# Side-chain replacements in an antibody Fv modelled against SdhE

The target was the FAD assembly factor SdhE from Alphaproteobacteria. The site was a largely helical surface with adjoining loops, where exposed tyrosines lay among charged and polar side chains.

SdhE sequence: MSFNSLKKTIKYRVSYSGTKETDILYKRYFINQLDKFNQKDLEDIESLLNQFSDNEIYNFLTSKVIIPLEFKRIFNKILNEK

Starting Fv: VH: EVKLVESGGGLVKPGGSLKLSCAASGFTSSDSYASWVRQTPEKRLEWVATIFLEEGSIYSLDSVKGRFTFFRDNARNTLYLQMSSLRSEDTAMYFCSRGVSGEVTEYWGQGTLVTVSS VL: DVLMTQTPLSLPVGLGDQASISCRSSQSPPSQLLKNLLEWYLQKPGQSPKLLIYKASNRLSGVPDRFSGSGSGTDFTLKISRVEAEDLGVYYCFQPGDDPDTFGGGTKLEIK

Here is the predicted structure of the unmutated complex.
């Protein structure tokens, strides 16, 4: 999948969380940072969004649940705002 | 009271230009996206473009790239579609729509008719 | 490009009957994220389209529970359990997030 097409797919996917709280986090951590991610980062975000529900991702982003080891790199990058 | 109003449609010859507007009122900040969708005389719906409002990226149908320009005026809460090099197959009712952050809700305007005919 | 094929093209039903509308994509989604990104719209006569279902099965707020969506990947279905007069119009499926975004051809729901 092309770099630009994968960005579009991710943006659509994170536009439909169904709760205001999750949409705020998705905007902050995904939408507003998406241009800073390279192809590998986008592929890791795709895997993350495919593997976990919106509620599970909310719990990772708010530190309520420990981040799985295989996603630690991309979560560290997501949570490390400029 | 959320409202979208399209305007700027009309009759134009092939190769001509039109500028469509989508004026919004009653929206809170942080809308997630806006789109242009057109409906042909045969009642087929065709997605034309999506604008992600927070960061401003634009995705559009390949057949309109280079002919249609999408932009916005945040001070007037208005989206614009500048059309050029119009073809007969661009004849349609043009709708704008907007998503609302926090809920999966879309608001649509009534549409503005574009007719491209010699 | 993806072709979204809706069947039937026209669906006459009696009030209170069940209606079932199919939407089939010509290609498997290029991303697993797209496998359930399918929307259903209703366009009533003289009106703009209105979103009913997102992510294949989730009703928008205010959409009656007689509407239900299902499916994943390439095959999607919209069911209306008890058709009412206000349900008539043209139903469109829509797949966002791919390149391009694609509408189905429409299914006209008519009351006999």
């Amino acid at each position: 999948m092309s770099f630009n097409s994968l960005k579009k797919t991710i943006k659509y996917r994170v536009s439909y969380s169904g709760t205001k709280e999750t949409d705020i986090l998705y905007k902050r951590y995904f939408i507003n940072q998406l241009d800073k991610f390279n192809q590998k980062d986008l592929e890791d975000i795709e895997s993350l969004l495919n593997q976990f529900s919106d509620n599970e991702i909310y719990n990772f982003l708010t530190s309520k649940v420990i981040i799985p080891l295989e996603f630690k790199r991309i979560f560290n990058k997501i949570l490390n705002e400029k | 009271e959320v409202k979208l109003v399209e305007s700027g449609g009309g009759l134009v010859k092939p190769g001509g230009s039109l500028k469509l507007s989508c004026a919004a009122s009653g929206f809170t900040s942080s809308d997630s996206y806006a789109s242009w969708v057109r409906q042909t005389p045969e009642k087929r719906l065709e997605w034309v473009a999506t604008i992600f409002l927070e960061e401003g990226s634009i995705y559009s149908l390949d057949s309109v790239k280079g002919r249609f320009t999408f932009f916005r005026d945040n001070a007037r809460n208005t989206l614009y579609l500048q059309m050029s090099s119009l073809r007969s197959e661009d004849t349609a009712m043009y709708f704008c729509s907007r998503g609302v952050s926090g809920e999966v809700t879309e608001y649509w305007g009534q549409g503005t008719l574009v007719t491209v005919s010699s | 490009d993806v072709l979204m094929t809706q069947t039937p093209l026209s669906l006459p039903v009696g009030l209170g009957d069940q209606a079932s509308i199919s939407c089939r994509s010509s290609q498997s989604p290029p991303s697993q994220l797209l496998k359930n990104l399918l929307e259903w719209y209703l366009q009533k006569p003289g009106q703009s389209p209105k979103l009913l279902i997102y992510k294949a099965s989730n009703r928008l707020s205010g959409v009656p529970d007689r509407f239900s969506g299902s499916g994943s990947g390439t095959d999607f279905t919209l069911k209306i359990s008890r058709v009412e007069a206000e349900d008539l119009g043209v139903y469109y499926c829509f797949q966002p997030g791919d390149d391009p975004d694609t509408f189905g051809g429409g299914t006209k729901l008519e009351i006999k």

All structures and outcomes were computed, so statements about binding describe modelled interface quality, untested by experiment. Numbering is sequential along each chain. Antibody residues are marked heavy or light, and unmarked residues belong to SdhE. Each design was built on and compared with the reference, the best design up to that point.

## Light p.Pro30Ile

This design was predicted to bind far worse than the starting Fv, which remained the reference. In CDR-L1, isoleucine lay against Met1 as proline had, but the heavy chain lost contacts with Tyr12, Ser15 and Asn32. The local contact did not explain the result; proline's rigid ring may have helped shape the loop.

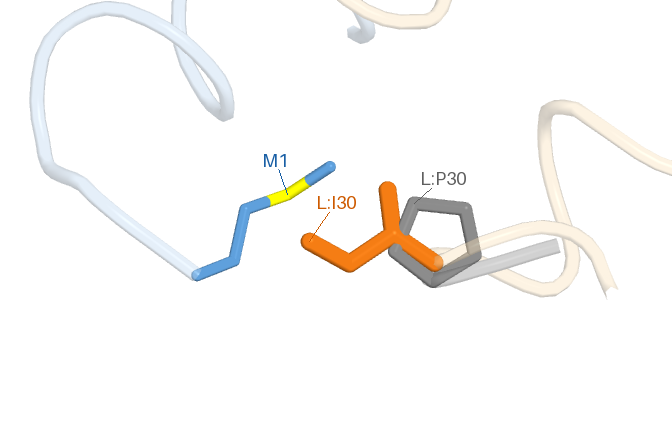
Light p.Pro30Ile beside Met1, with the old side chain gray, the new one orange and target residues blue. Dashes in these pictures mark polar contacts in a single prediction; only those that persist from model to model count as bonds in the text.

## Heavy p.Tyr33Phe + light p.Gln32Pro + light p.Leu33Ile

Predicted to bind better, this design became the reference. In CDR-L1, light Ile33 kept leucine's contacts with Thr9, Arg13, Glu46, Leu49 and Asn50 and also reached Ile10, while light Pro32 stayed against Asn50. Heavy Phe33 in CDR-H1 gave up a hydrogen bond to Tyr16 but still rested on Ser15 and Tyr16. A snugger CDR-L1 may have helped, although no replacement was tested alone.

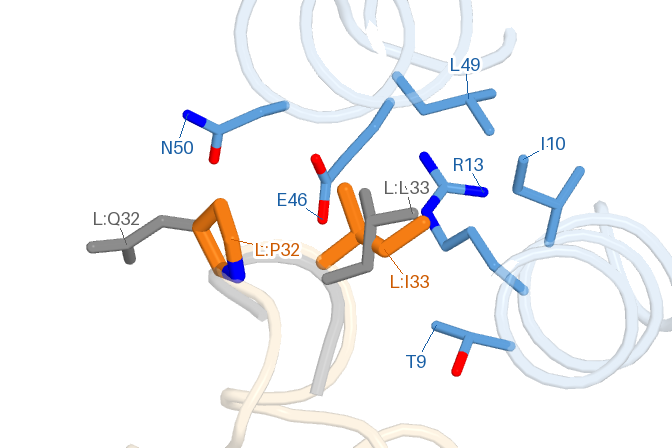
Light p.Leu33Ile + light p.Gln32Pro with Thr9, Ile10, Arg13, Glu46, Leu49 and Asn50.

## Heavy p.Ser101Lys + light p.Leu37Lys + light p.Asp98Glu

Predicted binding was far worse. Heavy Lys101 in CDR-H3 turned a glancing contact with Asp23 into a salt bridge, and light Lys37 paired with Glu46, whereas leucine had lain against Arg13. Light Glu98 exchanged a backbone hydrogen bond to Lys8 for contacts with Met1 and Ser5. The Fv shifted and lost hydrogen bonds to Asp23, Lys27 and Asn32, which the new charge pairs apparently could not offset.

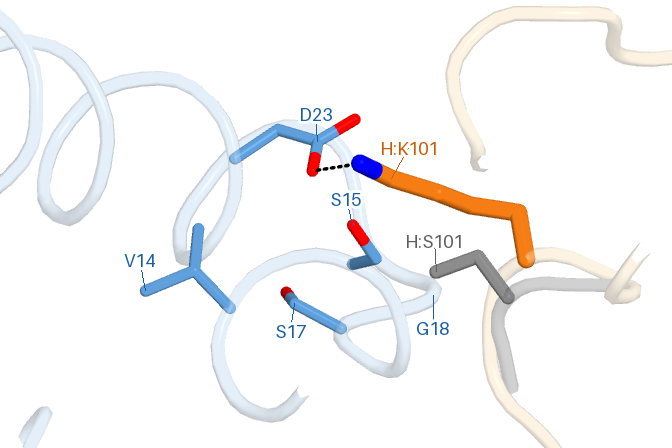
Heavy p.Ser101Lys near Ser15 and Asp23, with the old binder superposed on the new pose.

## Heavy p.Glu55Pro + light p.Leu34Lys + light p.Asp98Tyr

The combination was predicted to bind far worse. In the reference, heavy Glu55 in CDR-H2 formed a salt bridge with Lys11, light Leu34 touched Thr9, and the light Asp98 backbone bonded to Lys8. The variant could not be placed reliably. Removing acids and adding lysine plausibly suited this basic helix poorly.

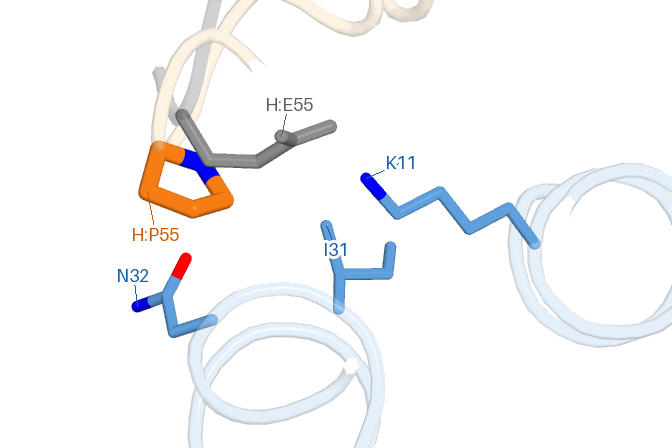
Heavy p.Glu55Pro with Lys11, Ile31 and Asn32.

## Heavy p.Ser57Ala + light p.Ser31Leu + light p.Lys35Ser

These replacements gave far worse predicted binding. They removed the hydroxyls of heavy Ser57 and light Ser31, which had hydrogen-bonded to Lys11 and Glu46, respectively; light Lys35 had only grazed Asn50. Those bonds may have mattered, but no dependable pose emerged to show new contacts.

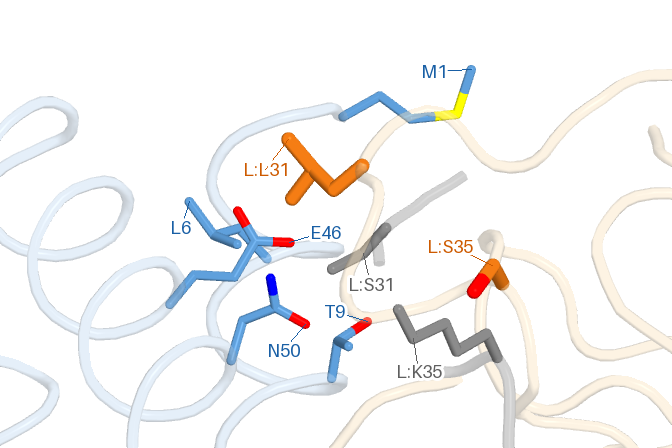
Light p.Ser31Leu + light p.Lys35Ser near Met1, Glu46 and Asn50.

## Heavy p.Ser32Tyr + heavy p.Phe52Pro + light p.Pro30Tyr + light p.Tyr54Thr

This Fv was predicted to bind far worse. It lacked the heavy Phe52 ring that had covered Lys11 and Tyr12, and the light Tyr54 framework ring that had met Tyr16. Bulky tyrosines also replaced smaller residues near Ser15 and Met1. Its placement was uncertain, leaving lost packing and crowding as possible causes.

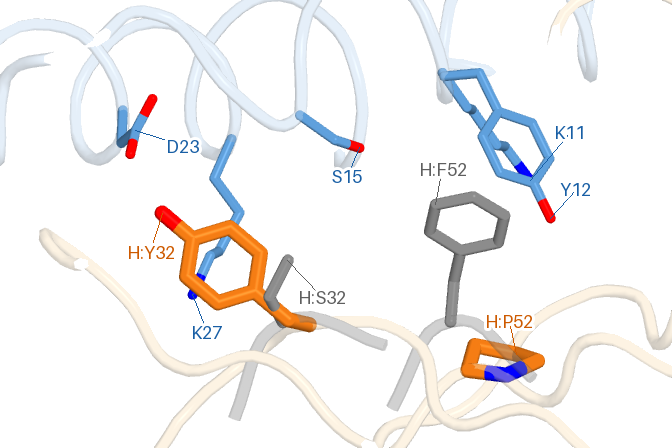
Heavy p.Ser32Tyr + heavy p.Phe52Pro, superposed on the earlier pose, near Lys11, Tyr12 and Ser15.

## Light p.Gly97Phe + light p.Asp99Gly + light p.Asp101Thr

Far worse binding was predicted for this altered CDR-L3. Light Asp101 had paired with Lys8 and hydrogen-bonded to Tyr12, light Asp99 had brushed Ser5 and Lys8, and the light Gly97 backbone had bonded to Thr9. No reliable complex resulted, perhaps because the loop lost negative charge facing Lys8.

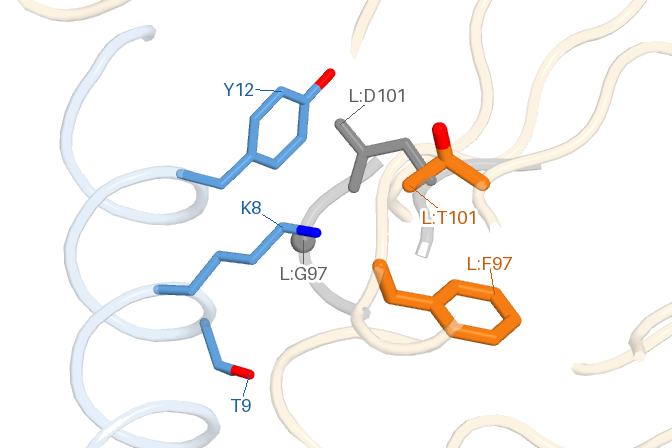
Light p.Gly97Phe + light p.Asp101Thr with Lys8, Thr9 and Tyr12.

## Heavy p.Glu103Tyr + light p.Leu34Tyr + light p.Tyr54His + light p.Lys55Gln

The design was predicted to bind far worse. Heavy Tyr103 reached Lys20, light Tyr34 added contact with Met1 and a hydrogen bond to Thr9, and light His54 remained against Tyr16. Light Gln55 in CDR-L2 removed a positive charge near Arg13 but also a salt bridge with Asp54. Lost heavy-chain contacts with Lys27, Ile31 and Asn32 may have outweighed the additions.

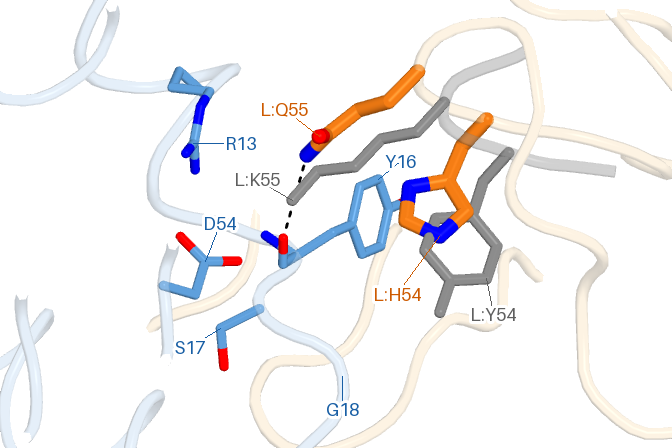
Light p.Lys55Gln + light p.Tyr54His near Arg13, Tyr16 and Asp54.

## Heavy p.Ser32Gly + heavy p.Phe33Asp + heavy p.Thr105Val + light p.Gly97Leu

Predicted binding became far worse. None of the new heavy-chain residues held a stable contact, whereas heavy Phe33 had covered Ser15 and Tyr16. Light Leu97 made its backbone hydrogen bond to Lys8 instead of Thr9, and heavy-chain bonds to Lys27 and Asn32 disappeared. A small, charged aspartate was probably a poor substitute for the ring.

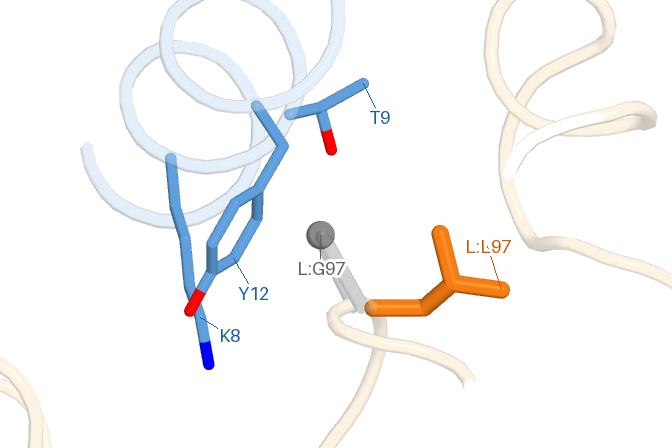
Light p.Gly97Leu with Lys8, Thr9 and Tyr12.

## Heavy p.Glu54Gly + heavy p.Gly99Asp + light p.Ser31Asp + light p.Asp101Ser

This set was predicted to bind far worse. It removed the salt bridges from heavy Glu54 to Lys27 and from light Asp101 to Lys8, while adding acids at positions that had faced Tyr16 and Glu46. Charge matching presumably suffered, though the pose was too uncertain to confirm this.

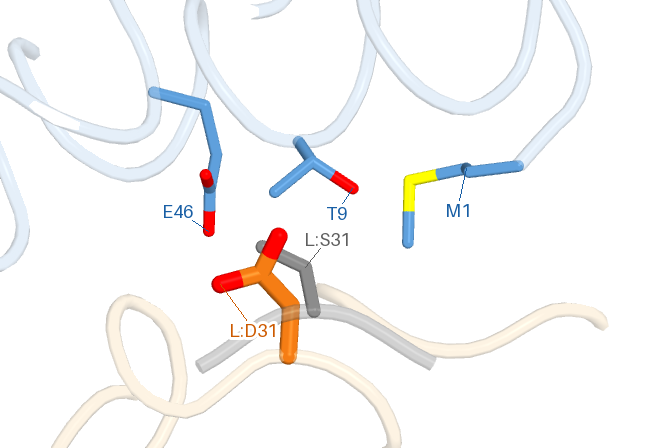
Light p.Ser31Asp with Met1, Thr9 and Glu46.

## Heavy p.Glu55Asp + light p.Leu37Phe + light p.Pro96Met + light p.Asp98Glu

The resulting Fv was predicted to bind better, and all four replacements were carried forward. Light Phe37 extended leucine's contact with Arg13 to Tyr12 and Tyr16, and light Met96 reached both tyrosines where proline had met only Tyr12. Heavy Asp55 preserved the Lys11 salt bridge, while light Glu98 made no lasting contact. Fuller nonpolar coverage of the tyrosines was a plausible cause, though it was not isolated.

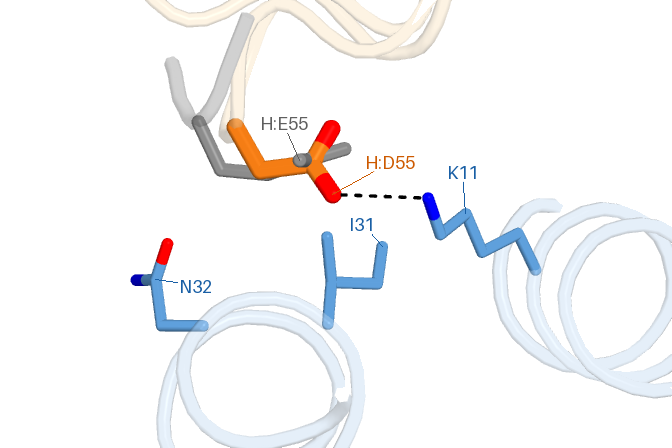
Heavy p.Glu55Asp with Lys11, Ile31 and Asn32.

## Heavy p.Ser32Asn + light p.Ser31Ala + light p.Pro32Ala + light p.Phe37Leu

Against the new reference, predicted binding was worse. Heavy Asn32 gained a hydrogen bond to the Ser15 backbone, and light Ala32 still touched Asn50. However, light Ala31 lost the bond to Glu46, and light Leu37 no longer reached Tyr16. Either loss could have contributed.

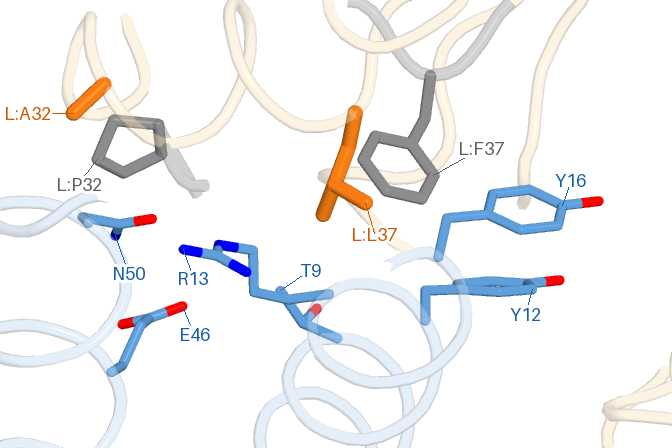
Light p.Phe37Leu + light p.Pro32Ala near Tyr12, Arg13, Tyr16 and Asn50.

## Heavy p.Ser30Ile + heavy p.Phe52Tyr + light p.Pro30Leu + light p.Phe37Asp

This design was predicted to bind far worse. Light Asp37 paired with Arg13 but left both tyrosines and sat near the like-charged Glu46. In the shifted pose, heavy Tyr52 lost Tyr12, heavy Ile30 lost Lys27, and light Leu30 lost Met1. New salt bridges seemingly did not compensate for the missing packing.

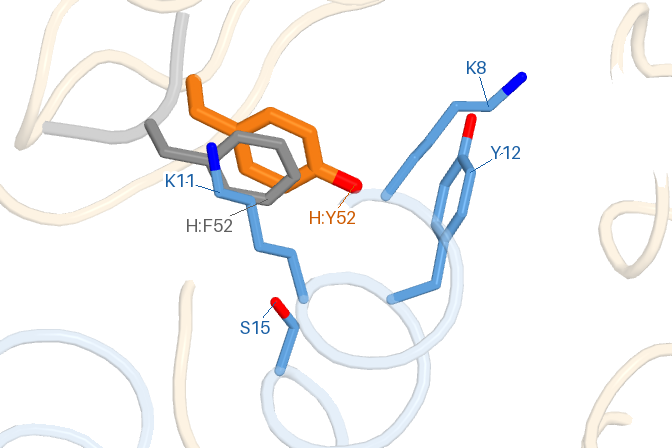
Heavy p.Phe52Tyr with Lys8, Lys11, Tyr12 and Ser15.

## Light p.Ile33Arg

On its own, this replacement made predicted binding far worse. Arginine formed a salt bridge with Glu46 and still touched Asn50, but abandoned isoleucine's contacts with Thr9, Ile10, Arg13 and Leu49. Since leucine had also fitted here, this patch between helices appeared to prefer a branched, nonpolar side chain.

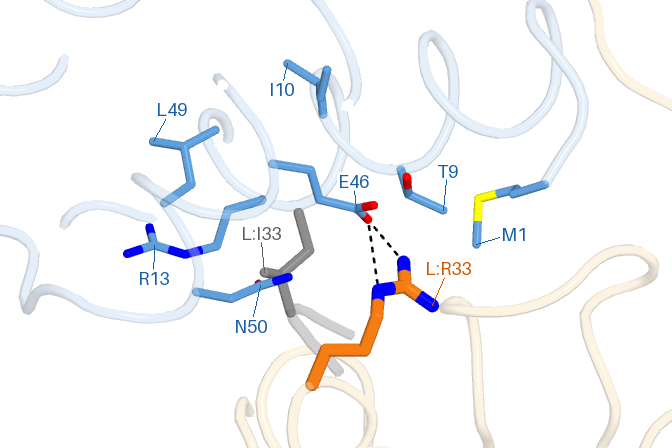
Light p.Ile33Arg near Thr9, Ile10, Arg13, Glu46, Leu49 and Asn50.

## Heavy p.Ser30Asp + heavy p.Ser32Ile + light p.Ser31Asp + light p.Asp99Asn

Far worse binding was predicted here. Light Asp31 put a negative charge beside Glu46, serine's former hydrogen-bond partner, and light Asn99 reduced a Lys8 salt bridge to a hydrogen bond. Heavy Asp30 lost a backbone bond to Lys27, while heavy Ile32 remained peripheral. Poorer charge matching and reduced heavy-chain packing on Tyr12 probably contributed.

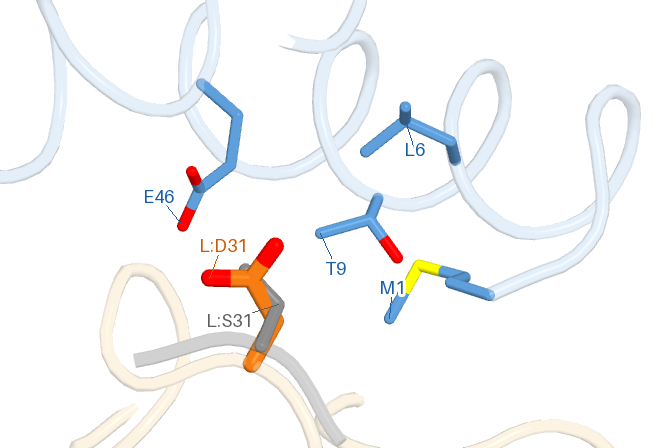
Light p.Ser31Asp with Met1, Leu6, Thr9 and Glu46.

## Heavy p.Phe33Leu + heavy p.Tyr59Asn + heavy p.Ser101Thr

The variant was predicted to bind far worse. Heavy Leu33 retained Tyr16 but lost Tyr12 and Ser15, and heavy Asn59 touched Lys8 without tyrosine's hydrogen bond to Lys11. Heavy Thr101 rested on Lys27 but lacked serine's bonds to Asp23 and Lys27. The smaller substitutes for the rings may have lacked reach.

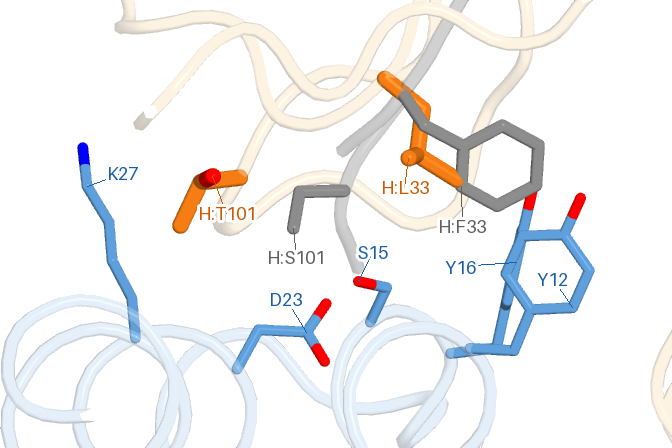
Heavy p.Phe33Leu + heavy p.Ser101Thr with Tyr12, Ser15, Tyr16, Asp23 and Lys27.

## Heavy p.Gly99Leu

With this single replacement, the Fv was predicted to bind better and became the reference. Glycine had made no persistent contact, whereas leucine extended from CDR-H3 onto Tyr16. Heavy Ser32 also settled against Ser15. The added packing apparently outweighed losses that included the backbone bond from heavy Gly102 to Asp23.

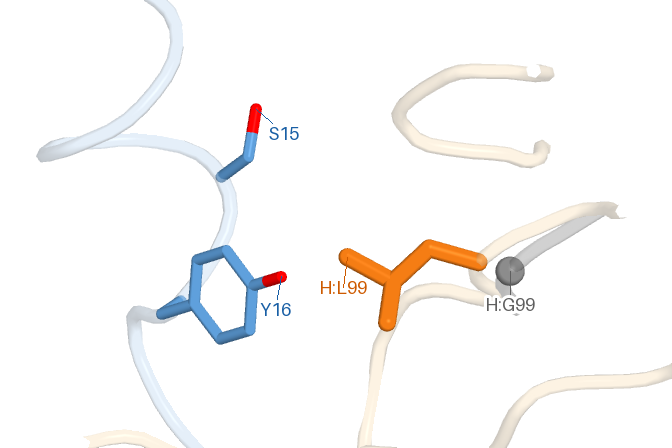
Heavy p.Gly99Leu with Ser15 and Tyr16.

## Heavy p.Thr50Glu + heavy p.Tyr59Asn + heavy p.Gly102Asn + light p.Tyr54Ile

This combination was predicted to bind worse and was not kept. Heavy Glu50 retained Tyr12 and added a Lys8 salt bridge, heavy Asn102 met Asp23, and light Ile54 stayed on Tyr16. Heavy Asn59, however, lost the Lys11 bond and scarcely reached Lys8. Heavy Phe33 and heavy Phe52 also left Tyr16 and Tyr12, respectively, which may have outweighed the gains.

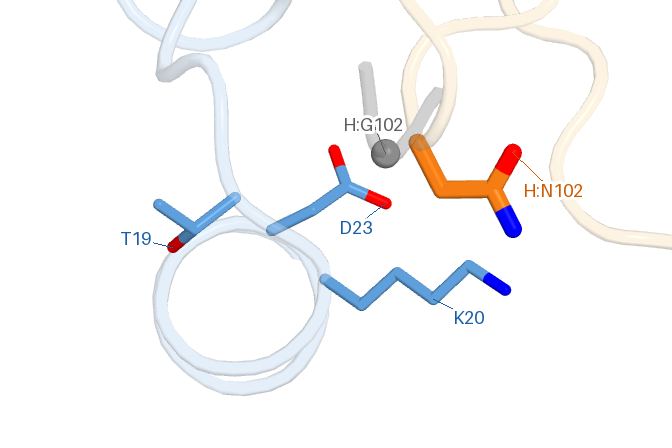
Heavy p.Gly102Asn with Thr19, Lys20 and Asp23.

## Retained replacements and target preferences

The best design carried heavy p.Tyr33Phe + p.Glu55Asp + p.Gly99Leu and light p.Gln32Pro + p.Leu33Ile + p.Leu37Phe + p.Pro96Met + p.Asp98Glu. It was predicted to bind far better than the starting Fv, with a confidently modelled interface.

Final Fv: VH: EVKLVESGGGLVKPGGSLKLSCAASGFTSSDSFASWVRQTPEKRLEWVATIFLEDGSIYSLDSVKGRFTFFRDNARNTLYLQMSSLRSEDTAMYFCSRLVSGEVTEYWGQGTLVTVSS VL: DVLMTQTPLSLPVGLGDQASISCRSSQSPPSPILKNFLEWYLQKPGQSPKLLIYKASNRLSGVPDRFSGSGSGTDFTLKISRVEAEDLGVYYCFQMGEDPDTFGGGTKLEIK

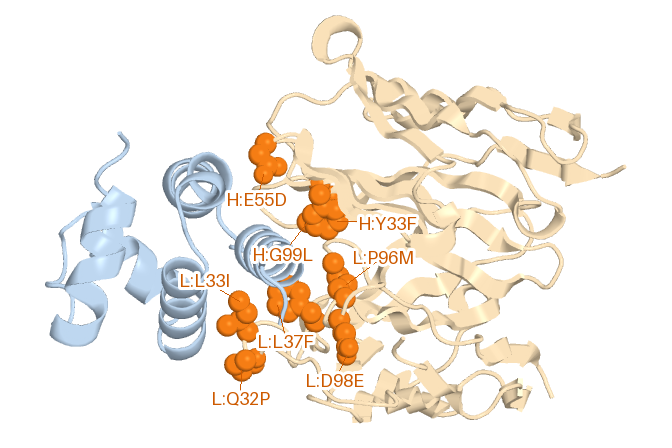
The final complex, with SdhE pale blue, the Fv pale orange and replaced side chains as orange spheres.

The predictions favored aromatic and other nonpolar side chains around Tyr12 and Tyr16, supplied by heavy Phe33, heavy Phe52, heavy Leu99, light Phe37, light Tyr54 and light Met96. They also favored a branched aliphatic residue at light 33, against Ile10 and Leu49, and proline at light 30. Only heavy 99, light 30 and light 33 were changed singly, so the other preferences were less certain.

Around this core, the preferred designs held acids at heavy 55, facing Lys11, and at light 99 and light 101, facing Lys8. They kept hydrogen bonds from heavy Glu54 to Asn32, from heavy Ser57 and heavy Tyr59 to Lys11, and from light Ser31 to Glu46. The predictions disfavored stripping these partners, placing an acid beside Glu46, or introducing charge at heavy 33, light 33 or light 37, even where a new salt bridge formed.